# Recognition of TonB by an antibody Fv

Target, protein TonB from Azospirillaceae: MSDLEPLFRPRLQYPERALRLRREGRVIVEFRIGNDGAPQDVRVVEAIPPGLFEQSALRYAAGLRYHPGEKPPHPAETMGRERDRQRLEVRFEMRGQA

Starting Fv: VH: QVQLQESGPGLVKPSETLSLTCTVSGFLDSNYNWHWVRQAPGKGLEWLGVIYGAGLTKYNTPFTSRLTISVDTSKNQFSLKLSSVTAADTAVYYCARQDLTPIDHWGQGTLVTVSS VL: EIVLTQSPDFQSVTPKEKVTITCRASQSVEDYLHWYQQKPDQSPKLLIKHANELLSGIPSRFSGSGSGTDFTLTINSLEAEDAATYYCQQGYFTPYTFGQGTKLEIK

Structure prediction before any mutation:
């Protein structure tokens, strides 16, 4: 995790209804980094509370961009291997709000 | 005000699949979450599962292998399929809407009896 | 799984009396605790959200309190129409869970 920094982080969008009601939360998402540096198989592992922040967290994670591999891996060697599964906690906190 | 209406067969044979549909007035707004809850005769409420925006589902632990919740936005419906039913699955089935965090609206409920 | 335990399971009450129903969670649910009323042969109806927020159209004799693990629903002057089963529900963590219910009957 600390060794993999994205080249691009999209803006995290606070759900408008949750912001108006001053609700905070967190979502743990999981994905793997594809050979082109784009996240693949993005899914929610946990949301606390559930039902508020998942869509925003999924959009944020899907919009991350990482370094592509230095060269394409050999197809036979990397097919079926997912070495760099990433788990990310997306936090929704009021302290960052103007 | 939103209205939810359950529909489907009231009698299902053991080992078969229970299938219900909830029709939502207006449209299935992606800002809401859509639940199934059931209540066996004379018993309390049992949460079955939810479908969120983007098709994310969560199911109660005893049902993870038998339950599927799906949505058809073109028909403003979401559905429940519960496979391999037994008499223990006899209950009133409710569809319900979650607005932000509380479940704020419930359908009228439909009784499903599992019997030979 | 967060277990919600209500007390009492059943209470027979006289109109105009104060009724208190408790809900205890097996771990903190913060204020994500909601109360529902289910009258005989009807679907549940949301009364109180977030422990203490009374829904529009619900009589002011209903109130809720608590946070974390200990919650209370109070009916300050019971009316005959309040005969129903009451459920607490937590929306903090999946799976969502309900208390076992508290049935109120009129003497």
């Amino acid at each position: 995790m600390s060794d993999l920094e994205p080249l691009f982080r999209p803006r995290l969008q606070y759900p408008e209804r949750a912001l108006r009601l001053r609700r905070e939360g967190r979502v743990i998402v999981e994905f793997r980094i594809g050979n082109d540096g784009a996240p693949q198989d993005v899914r929610v592992v946990e949301a606390i509370p559930p039902g508020l922040f998942e869509q925003s967290a999924l959009r944020y994670a899907a919009g991350l961009r990482y370094h592509p591999g230095e060269k394409p891996p050999h197809p036979a060697e990397t097919m079926g291997r997912e070495r760099d599964r990433q788990r990310l906690e997306v936090r929704f906190e009021m302290r960052g709000q103007a | 005000q939103v209205q939810l209406q359950e529909s489907g067969p009231g009698l299902v044979k053991p080992s078969e699949t229970l299938s219900l549909t909830c029709t939502v007035s207006g449209f299935l707004d992606s800002n809401y979450n859509w639940h199934w809850v059931r209540q066996a005769p004379g018993k309390g409420l049992e949460w079955l599962g939810v479908i969120y925006g983007a098709g994310l589902t969560k199911y109660n632990t005893p049902f993870t292998s038998r339950l599927t919740i799906s949505v058809d936005t073109s028909k403003n419906q979401f559905s429940l399929k519960l496979s391999s039913v037994t008499a223990a699955d006899t209950a009133v089935y409710y569809c319900a809407r979650q607005d932000l965090t509380p479940i704020d609206h419930w359908g009228q409920g439909t009784l499903v009896t599992v019997s030979s | 799984e967060i277990v919600l335990t209500q007390s009492p399971d059943f209470q027979s009450v006289t109109p105009k009396e104060k009724v208190t129903i408790t809900c205890r969670a097996s771990q903190s649910v913060e204020d994500y605790l909601h109360w529902y009323q289910q009258k005989p042969d009807q679907s549940p109806k949301l009364l109180i959200k977030h422990a203490n927020e009374l829904l529009s159209g619900i009589p002011s004799r209903f109130s809720g309190s608590g946070s974390g693990t200990d919650f209370t629903l109070t009916i300050n002057s019971l009316e005959a129409e309040d005969a129903a089963t009451y459920y607490c529900q937590q929306g903090y963590f999946t799976p969502y869970t309900f208390g076992q219910g508290t049935k109120l009957e009129i003497k």

The site centres on a target loop, Pro49 to Leu52, which offers nonpolar surface and exposed backbone. The strand before it carries Glu46 and Ile48, the helix after it carries Glu54 and Gln55, and Arg17, Arg23 and Arg26 supply positive charge. Antibody residues are always marked heavy or light, and all others belong to the target. Numbering is sequential along each chain. All structures and effects on binding are computed, and none has been tested by experiment. Each mutant is compared with the reference, the best design so far, which at first is the starting Fv.

1. Heavy p.Leu100Val ranks about level with the reference, which stays. In CDR-H3, valine packs against Arg17, Leu21 and Leu52 just as leucine does, suggesting that this patch does not need the longer side chain.

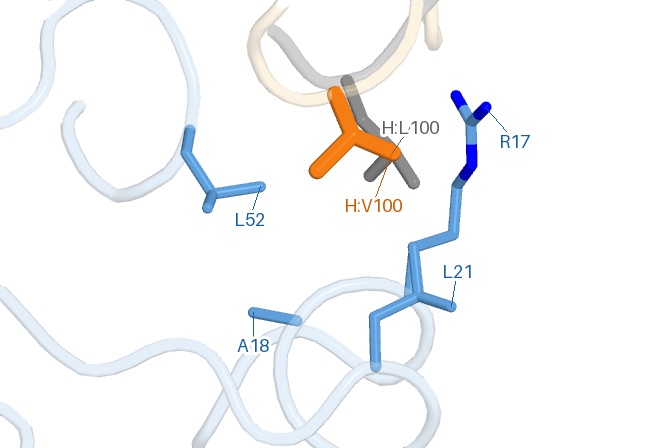
Heavy p.Leu100Val beside Arg17, Leu21 and Leu52, with the old side chain gray, the new one orange and target residues blue. Dashes in these pictures mark polar contacts in a single prediction; only those that persist from model to model count as bonds in the text.

2. Heavy p.Leu56Met + light p.His50Glu ranks worse. Methionine in CDR-H2 keeps Val44 and Glu54 and also reaches Leu58. Glutamate in CDR-L2 replaces a hydrogen bond to Arg23 with a salt bridge, but light Glu53 loses its own bridge there. The acids may compete, although neither mutation is tested alone.

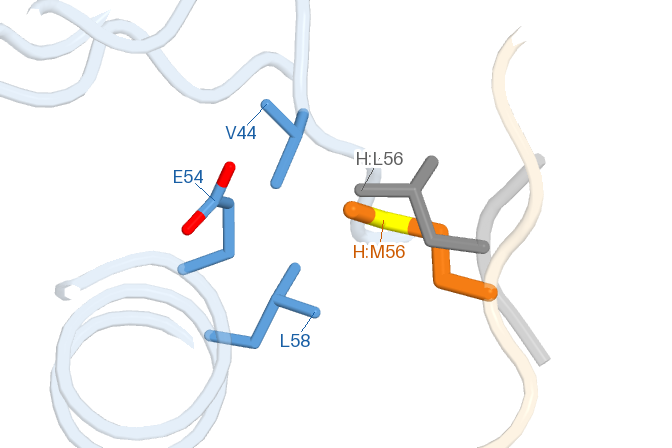
Heavy p.Leu56Met with Val44, Glu54 and Leu58.

3. With heavy p.Asn33Thr + heavy p.Tyr52Lys, the modelled interface deteriorates sharply. In the reference, the CDR-H1 asparagine hydrogen-bonds to the Gly51 backbone and the CDR-H2 tyrosine lies against the same residue. The mutant cannot be placed reliably, perhaps because both holds on this glycine change together.

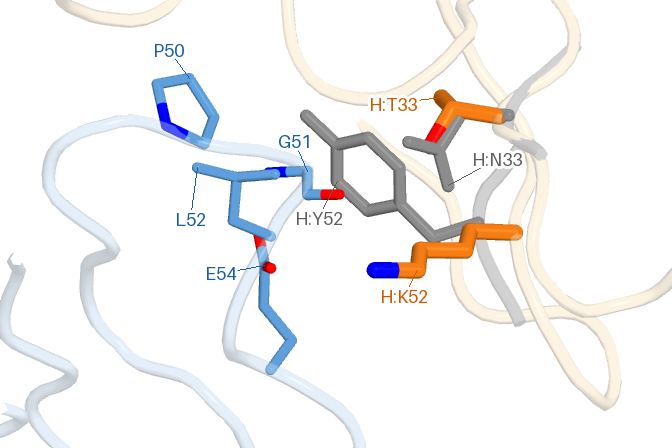
Heavy p.Asn33Thr + heavy p.Tyr52Lys, overlaid on the reference pose near Pro50, Gly51 and Glu54.

4. Light p.Tyr92Val + light p.Thr94Met underperforms in silico. In CDR-L3, valine gives up most of the tyrosine's packing against Ile48, while methionine stays on Pro50. Hydrogen bonds from heavy Asn33 and light Tyr96 to the target loop's backbone also disappear, suggesting a wider disturbance.

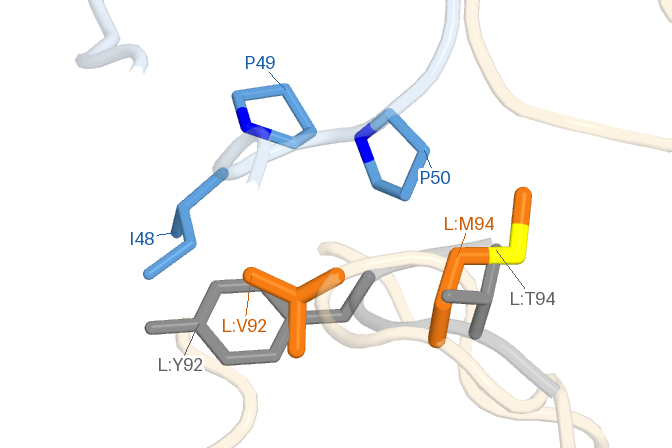
Light p.Tyr92Val + light p.Thr94Met beside Ile48, Pro49 and Pro50.

5. Heavy p.Tyr32Lys + light p.Thr94Gln comes out far behind in the prediction. The original tyrosine grazes Arg17 from CDR-H1, and the threonine rests on Pro50. Lysine might repel Arg17, but the mutant has no dependable pose from which to assign a cause.

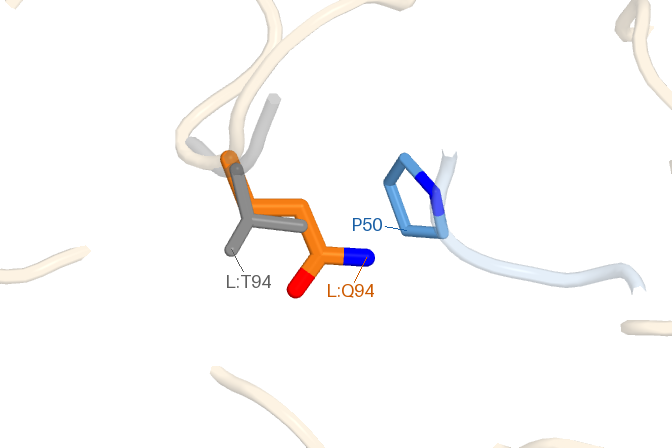
Light p.Thr94Gln, overlaid on the reference pose beside Pro50.

6. Heavy p.Asp99Glu is expected to reduce affinity. The CDR-H3 aspartate forms a salt bridge with Arg17, whereas glutamate finds no lasting partner. Since the charge is unchanged, the extra methylene probably puts the carboxylate out of position.

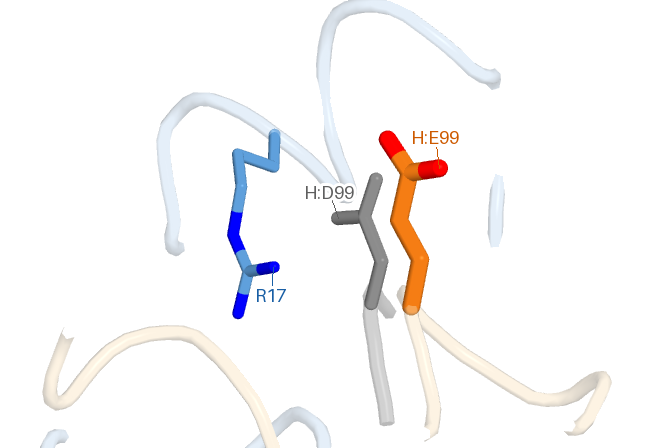
Heavy p.Asp99Glu with Arg17.

7. Light p.Phe93Arg ranks better and becomes the reference. Phenylalanine in CDR-L3 packs against Glu46 and Ile48. Arginine keeps the Ile48 contact and forms a salt bridge with Glu46, though light Glu53 loses its bridge to Arg23. A long aliphatic stem with a charged tip seems well suited to this pairing of a nonpolar residue and an acid.

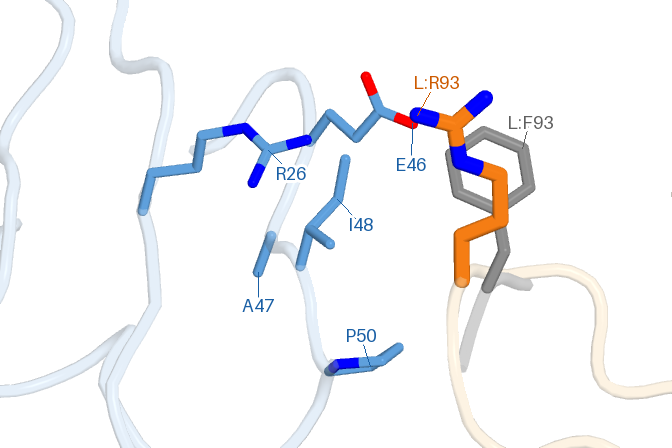
Light p.Phe93Arg with Arg26, Glu46 and Ile48.

8. Heavy p.Ser30Thr leaves the ranking essentially unchanged and is not kept. The CDR-H1 serine only brushes Gln55, and threonine makes no persistent contact, as befits a peripheral position.

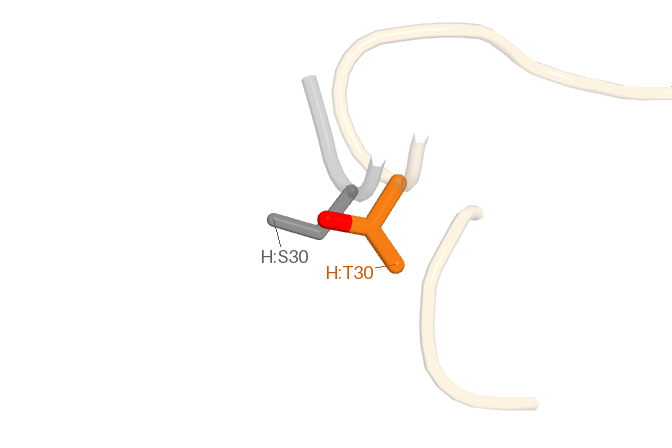
Heavy p.Ser30Thr, with no target residue near enough to draw.

9. Heavy p.Gln98His ranks below the reference. Glutamine in CDR-H3 hydrogen-bonds to the Pro50 backbone, while histidine merely skims Pro50 and Gly51. Heavy Thr101 also leaves Leu52. The stiffer ring probably cannot put a donor where the amide does.

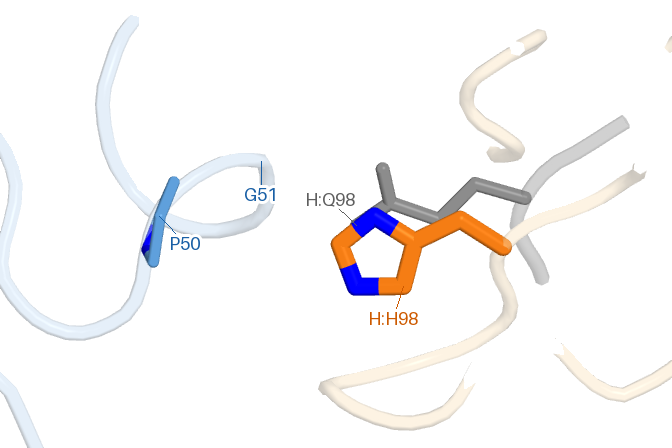
Heavy p.Gln98His beside Pro50 and Gly51.

10. Heavy p.Tyr32Asp + light p.Arg93Lys comes out behind in the prediction. Aspartate turns a marginal contact with Arg17 into a salt bridge, and lysine preserves both the Glu46 bridge and the Ile48 packing. These contacts do not explain the decline.

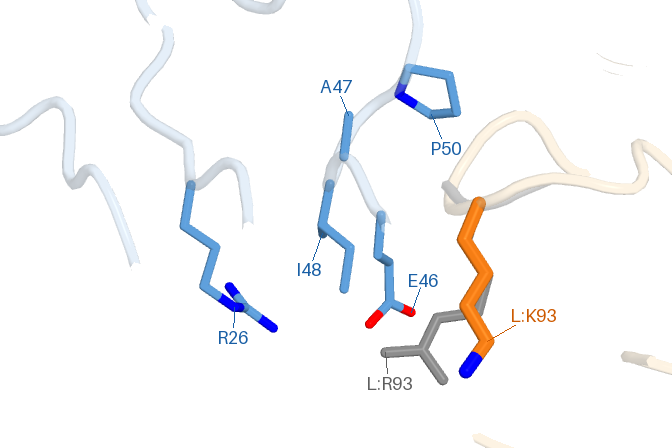
Light p.Arg93Lys with Arg26, Glu46 and Ile48.

11. Heavy p.Ala54Gly + heavy p.Leu100Asp outperforms the reference in silico, and both mutations are carried forward. Glycine in CDR-H2 largely withdraws from Gln55. Aspartate gives up leucine's packing against Arg17 and Leu52, keeps Leu21 and forms a salt bridge with Arg23, which light Asp31 releases. An acid plausibly suits this arginine-flanked patch, but its contribution cannot be separated from the glycine's.

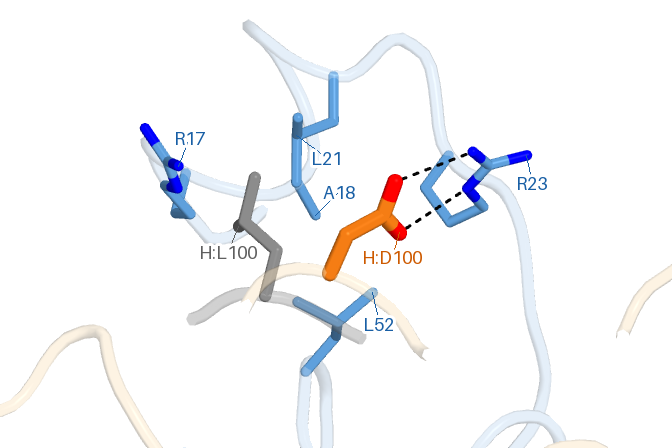
Heavy p.Leu100Asp among Arg17, Leu21, Arg23 and Leu52.

12. Light p.Arg93Gln is predicted to reduce affinity. The Glu46 salt bridge and Ile48 packing both give way to glancing contacts. Glutamine is shorter and neutral, which supports the view that reach and positive charge matter here.

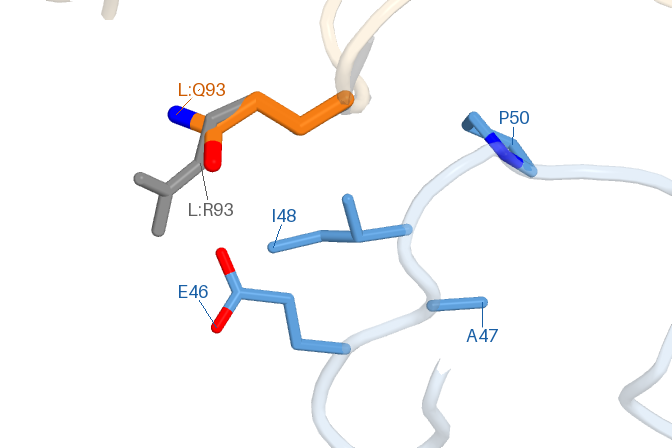
Light p.Arg93Gln with Glu46, Ala47 and Ile48.

13. Light p.Glu30Ser ranks far worse. The CDR-L1 glutamate lies just within reach of Arg26, serine has no stable contact, and light Tyr92 loses its hydrogen bond to Arg26. The acid may help position that arginine electrostatically, though so slight a contact hardly accounts for the size of the effect.

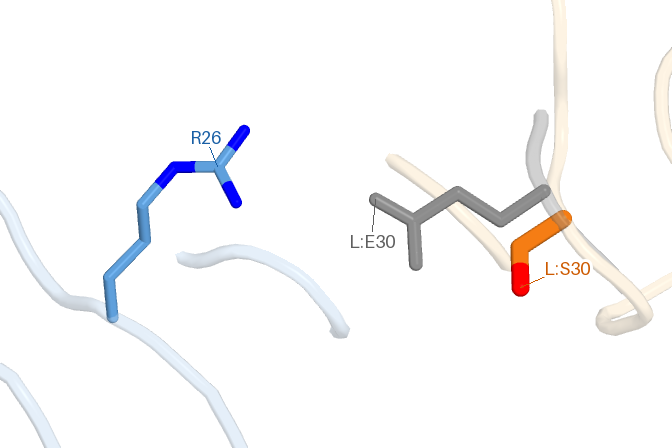
Light p.Glu30Ser near Arg26.

14. Heavy p.Lys58Thr + light p.Tyr32Arg underperforms severely in silico. In the reference, the CDR-H2 lysine hydrogen-bonds to the Val44 backbone and the CDR-L1 tyrosine covers Pro49. No trustworthy pose emerges for the mutant. Losing either contact, or bringing positive charge near Arg23, could be responsible.

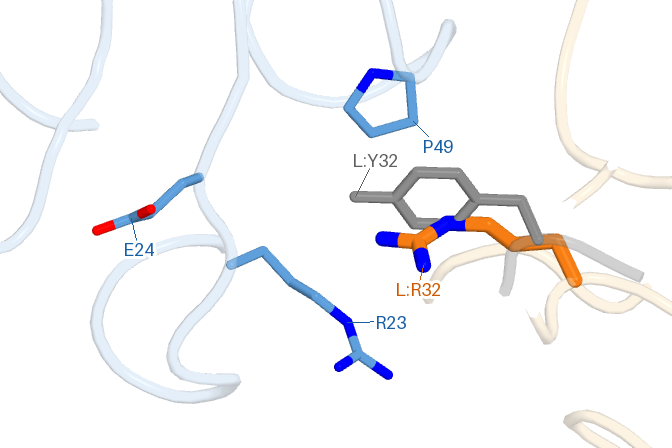
Light p.Tyr32Arg with Arg23, Glu24 and Pro49.

15. With light p.Gly91Ser + light p.Tyr96Leu, the modelled interface improves, and this mutant becomes the reference. Serine, like glycine, only skirts Pro49 and Pro50. Leucine touches Pro50 less than tyrosine does, and heavy Leu56 leaves Val44. The contacts offer no explanation for the gain, which might lie in the shape of CDR-L3.

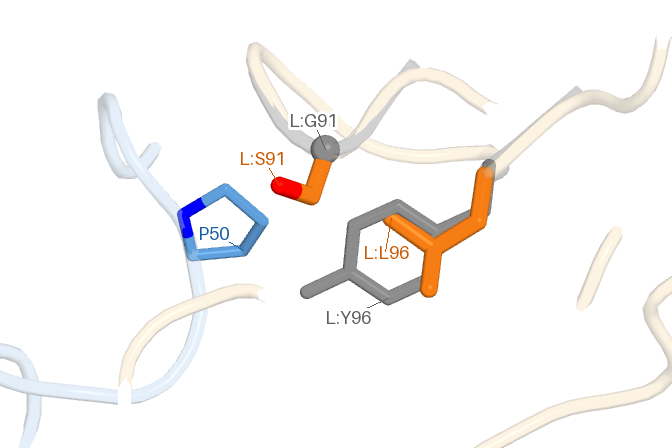
Light p.Gly91Ser + light p.Tyr96Leu beside Pro50.

16. Light p.Tyr32Ser + light p.Thr94Val falls far behind in the prediction. Serine abandons the packing against Pro49, valine retains threonine's contact with Pro50, and light Lys49 now lies near the like-charged Arg23. Aromatic rings pack well on proline, so the missing tyrosine is the likelier cause, consistent with mutant 14, although neither mutant isolates it.

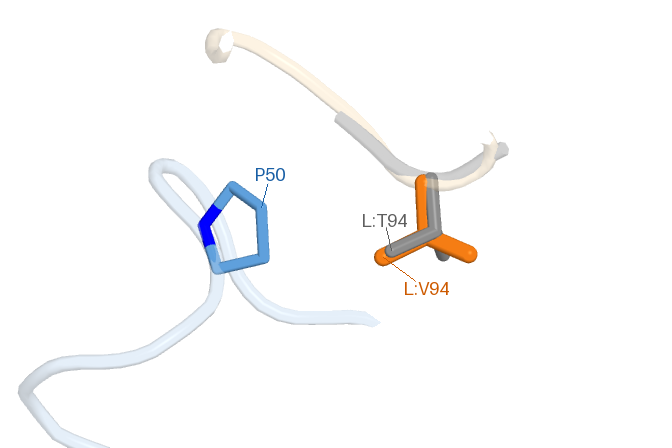
Light p.Thr94Val beside Pro50.

17. Heavy p.Gly54Tyr + heavy p.Thr101Ile ranks worse. Tyrosine adds packing against Glu54 and Gln55, and isoleucine meets Leu52 where threonine meets Pro49. Meanwhile, heavy Asn33 loses its packing against Gly51, heavy Leu56 leaves Glu54, and light Arg93 sits close to Arg26. The added bulk may displace neighbouring contacts.

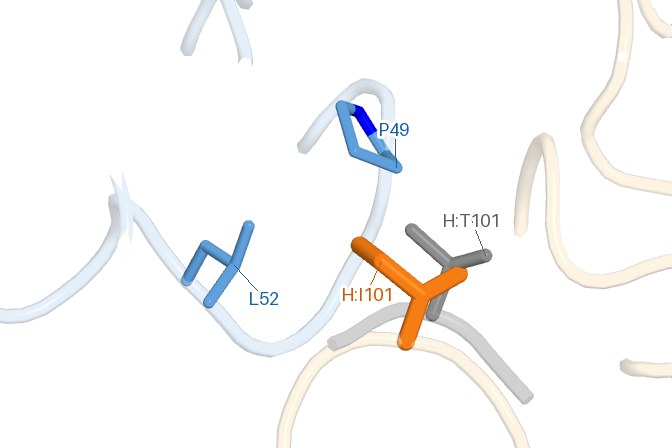
Heavy p.Thr101Ile with Pro49 and Leu52.

18. Light p.Glu53Gln ranks on a par with the reference and is not adopted. The CDR-L2 glutamate scarcely reaches Arg23 in this background, and glutamine holds no regular contact. Although light Arg93 again approaches Arg26, the lost charge appears dispensable.

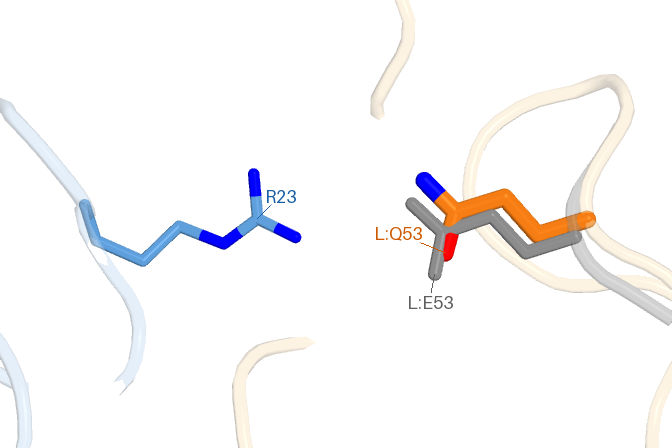
Light p.Glu53Gln near Arg23.

The best design overall is mutant 15, which ranks far better than the starting Fv and has a confidently predicted interface. It carries heavy p.Ala54Gly + heavy p.Leu100Asp + light p.Gly91Ser + light p.Phe93Arg + light p.Tyr96Leu.

Final Fv: VH: QVQLQESGPGLVKPSETLSLTCTVSGFLDSNYNWHWVRQAPGKGLEWLGVIYGGGLTKYNTPFTSRLTISVDTSKNQFSLKLSSVTAADTAVYYCARQDDTPIDHWGQGTLVTVSS VL: EIVLTQSPDFQSVTPKEKVTITCRASQSVEDYLHWYQQKPDQSPKLLIKHANELLSGIPSRFSGSGSGTDFTLTINSLEAEDAATYYCQQSYRTPLTFGQGTKLEIK

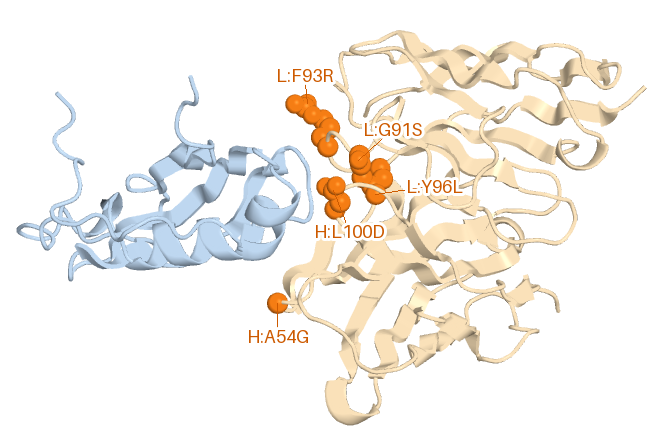
The whole final complex, with TonB pale blue, the Fv pale orange and side chains that differ from the start as orange spheres.

The predictions favor a binder that grips the central loop and matches the charges around it. On the loop, they favor amides at heavy 33 and heavy 98 for the Gly51 and Pro50 backbone, and tyrosines at heavy 52 and light 32 against Gly51 and Pro49. Light Thr94 rests on Pro50, and light Tyr92 spans Ile48 and Arg26. Of these, only heavy Gln98 is tested alone. Around the loop, the preferred residues are aspartate at heavy 99 for Arg17, arginine at light 93 for Glu46 and Ile48, and glutamate at light 30 near Arg26. Arg23 is met by light His50 and heavy Asp100, the latter favored together with heavy Gly54. Light Ser91 and light Leu96 are likewise favored as a pair.

The predictions disfavor lengthening the acid at heavy 99, removing the charge at light 30 or light 93, and paired changes that strip the contacting tyrosines named above or add bulk at heavy 54 and heavy 101. An added contact does not ensure a better rank, and a residue that hardly meets the target is not always free to change.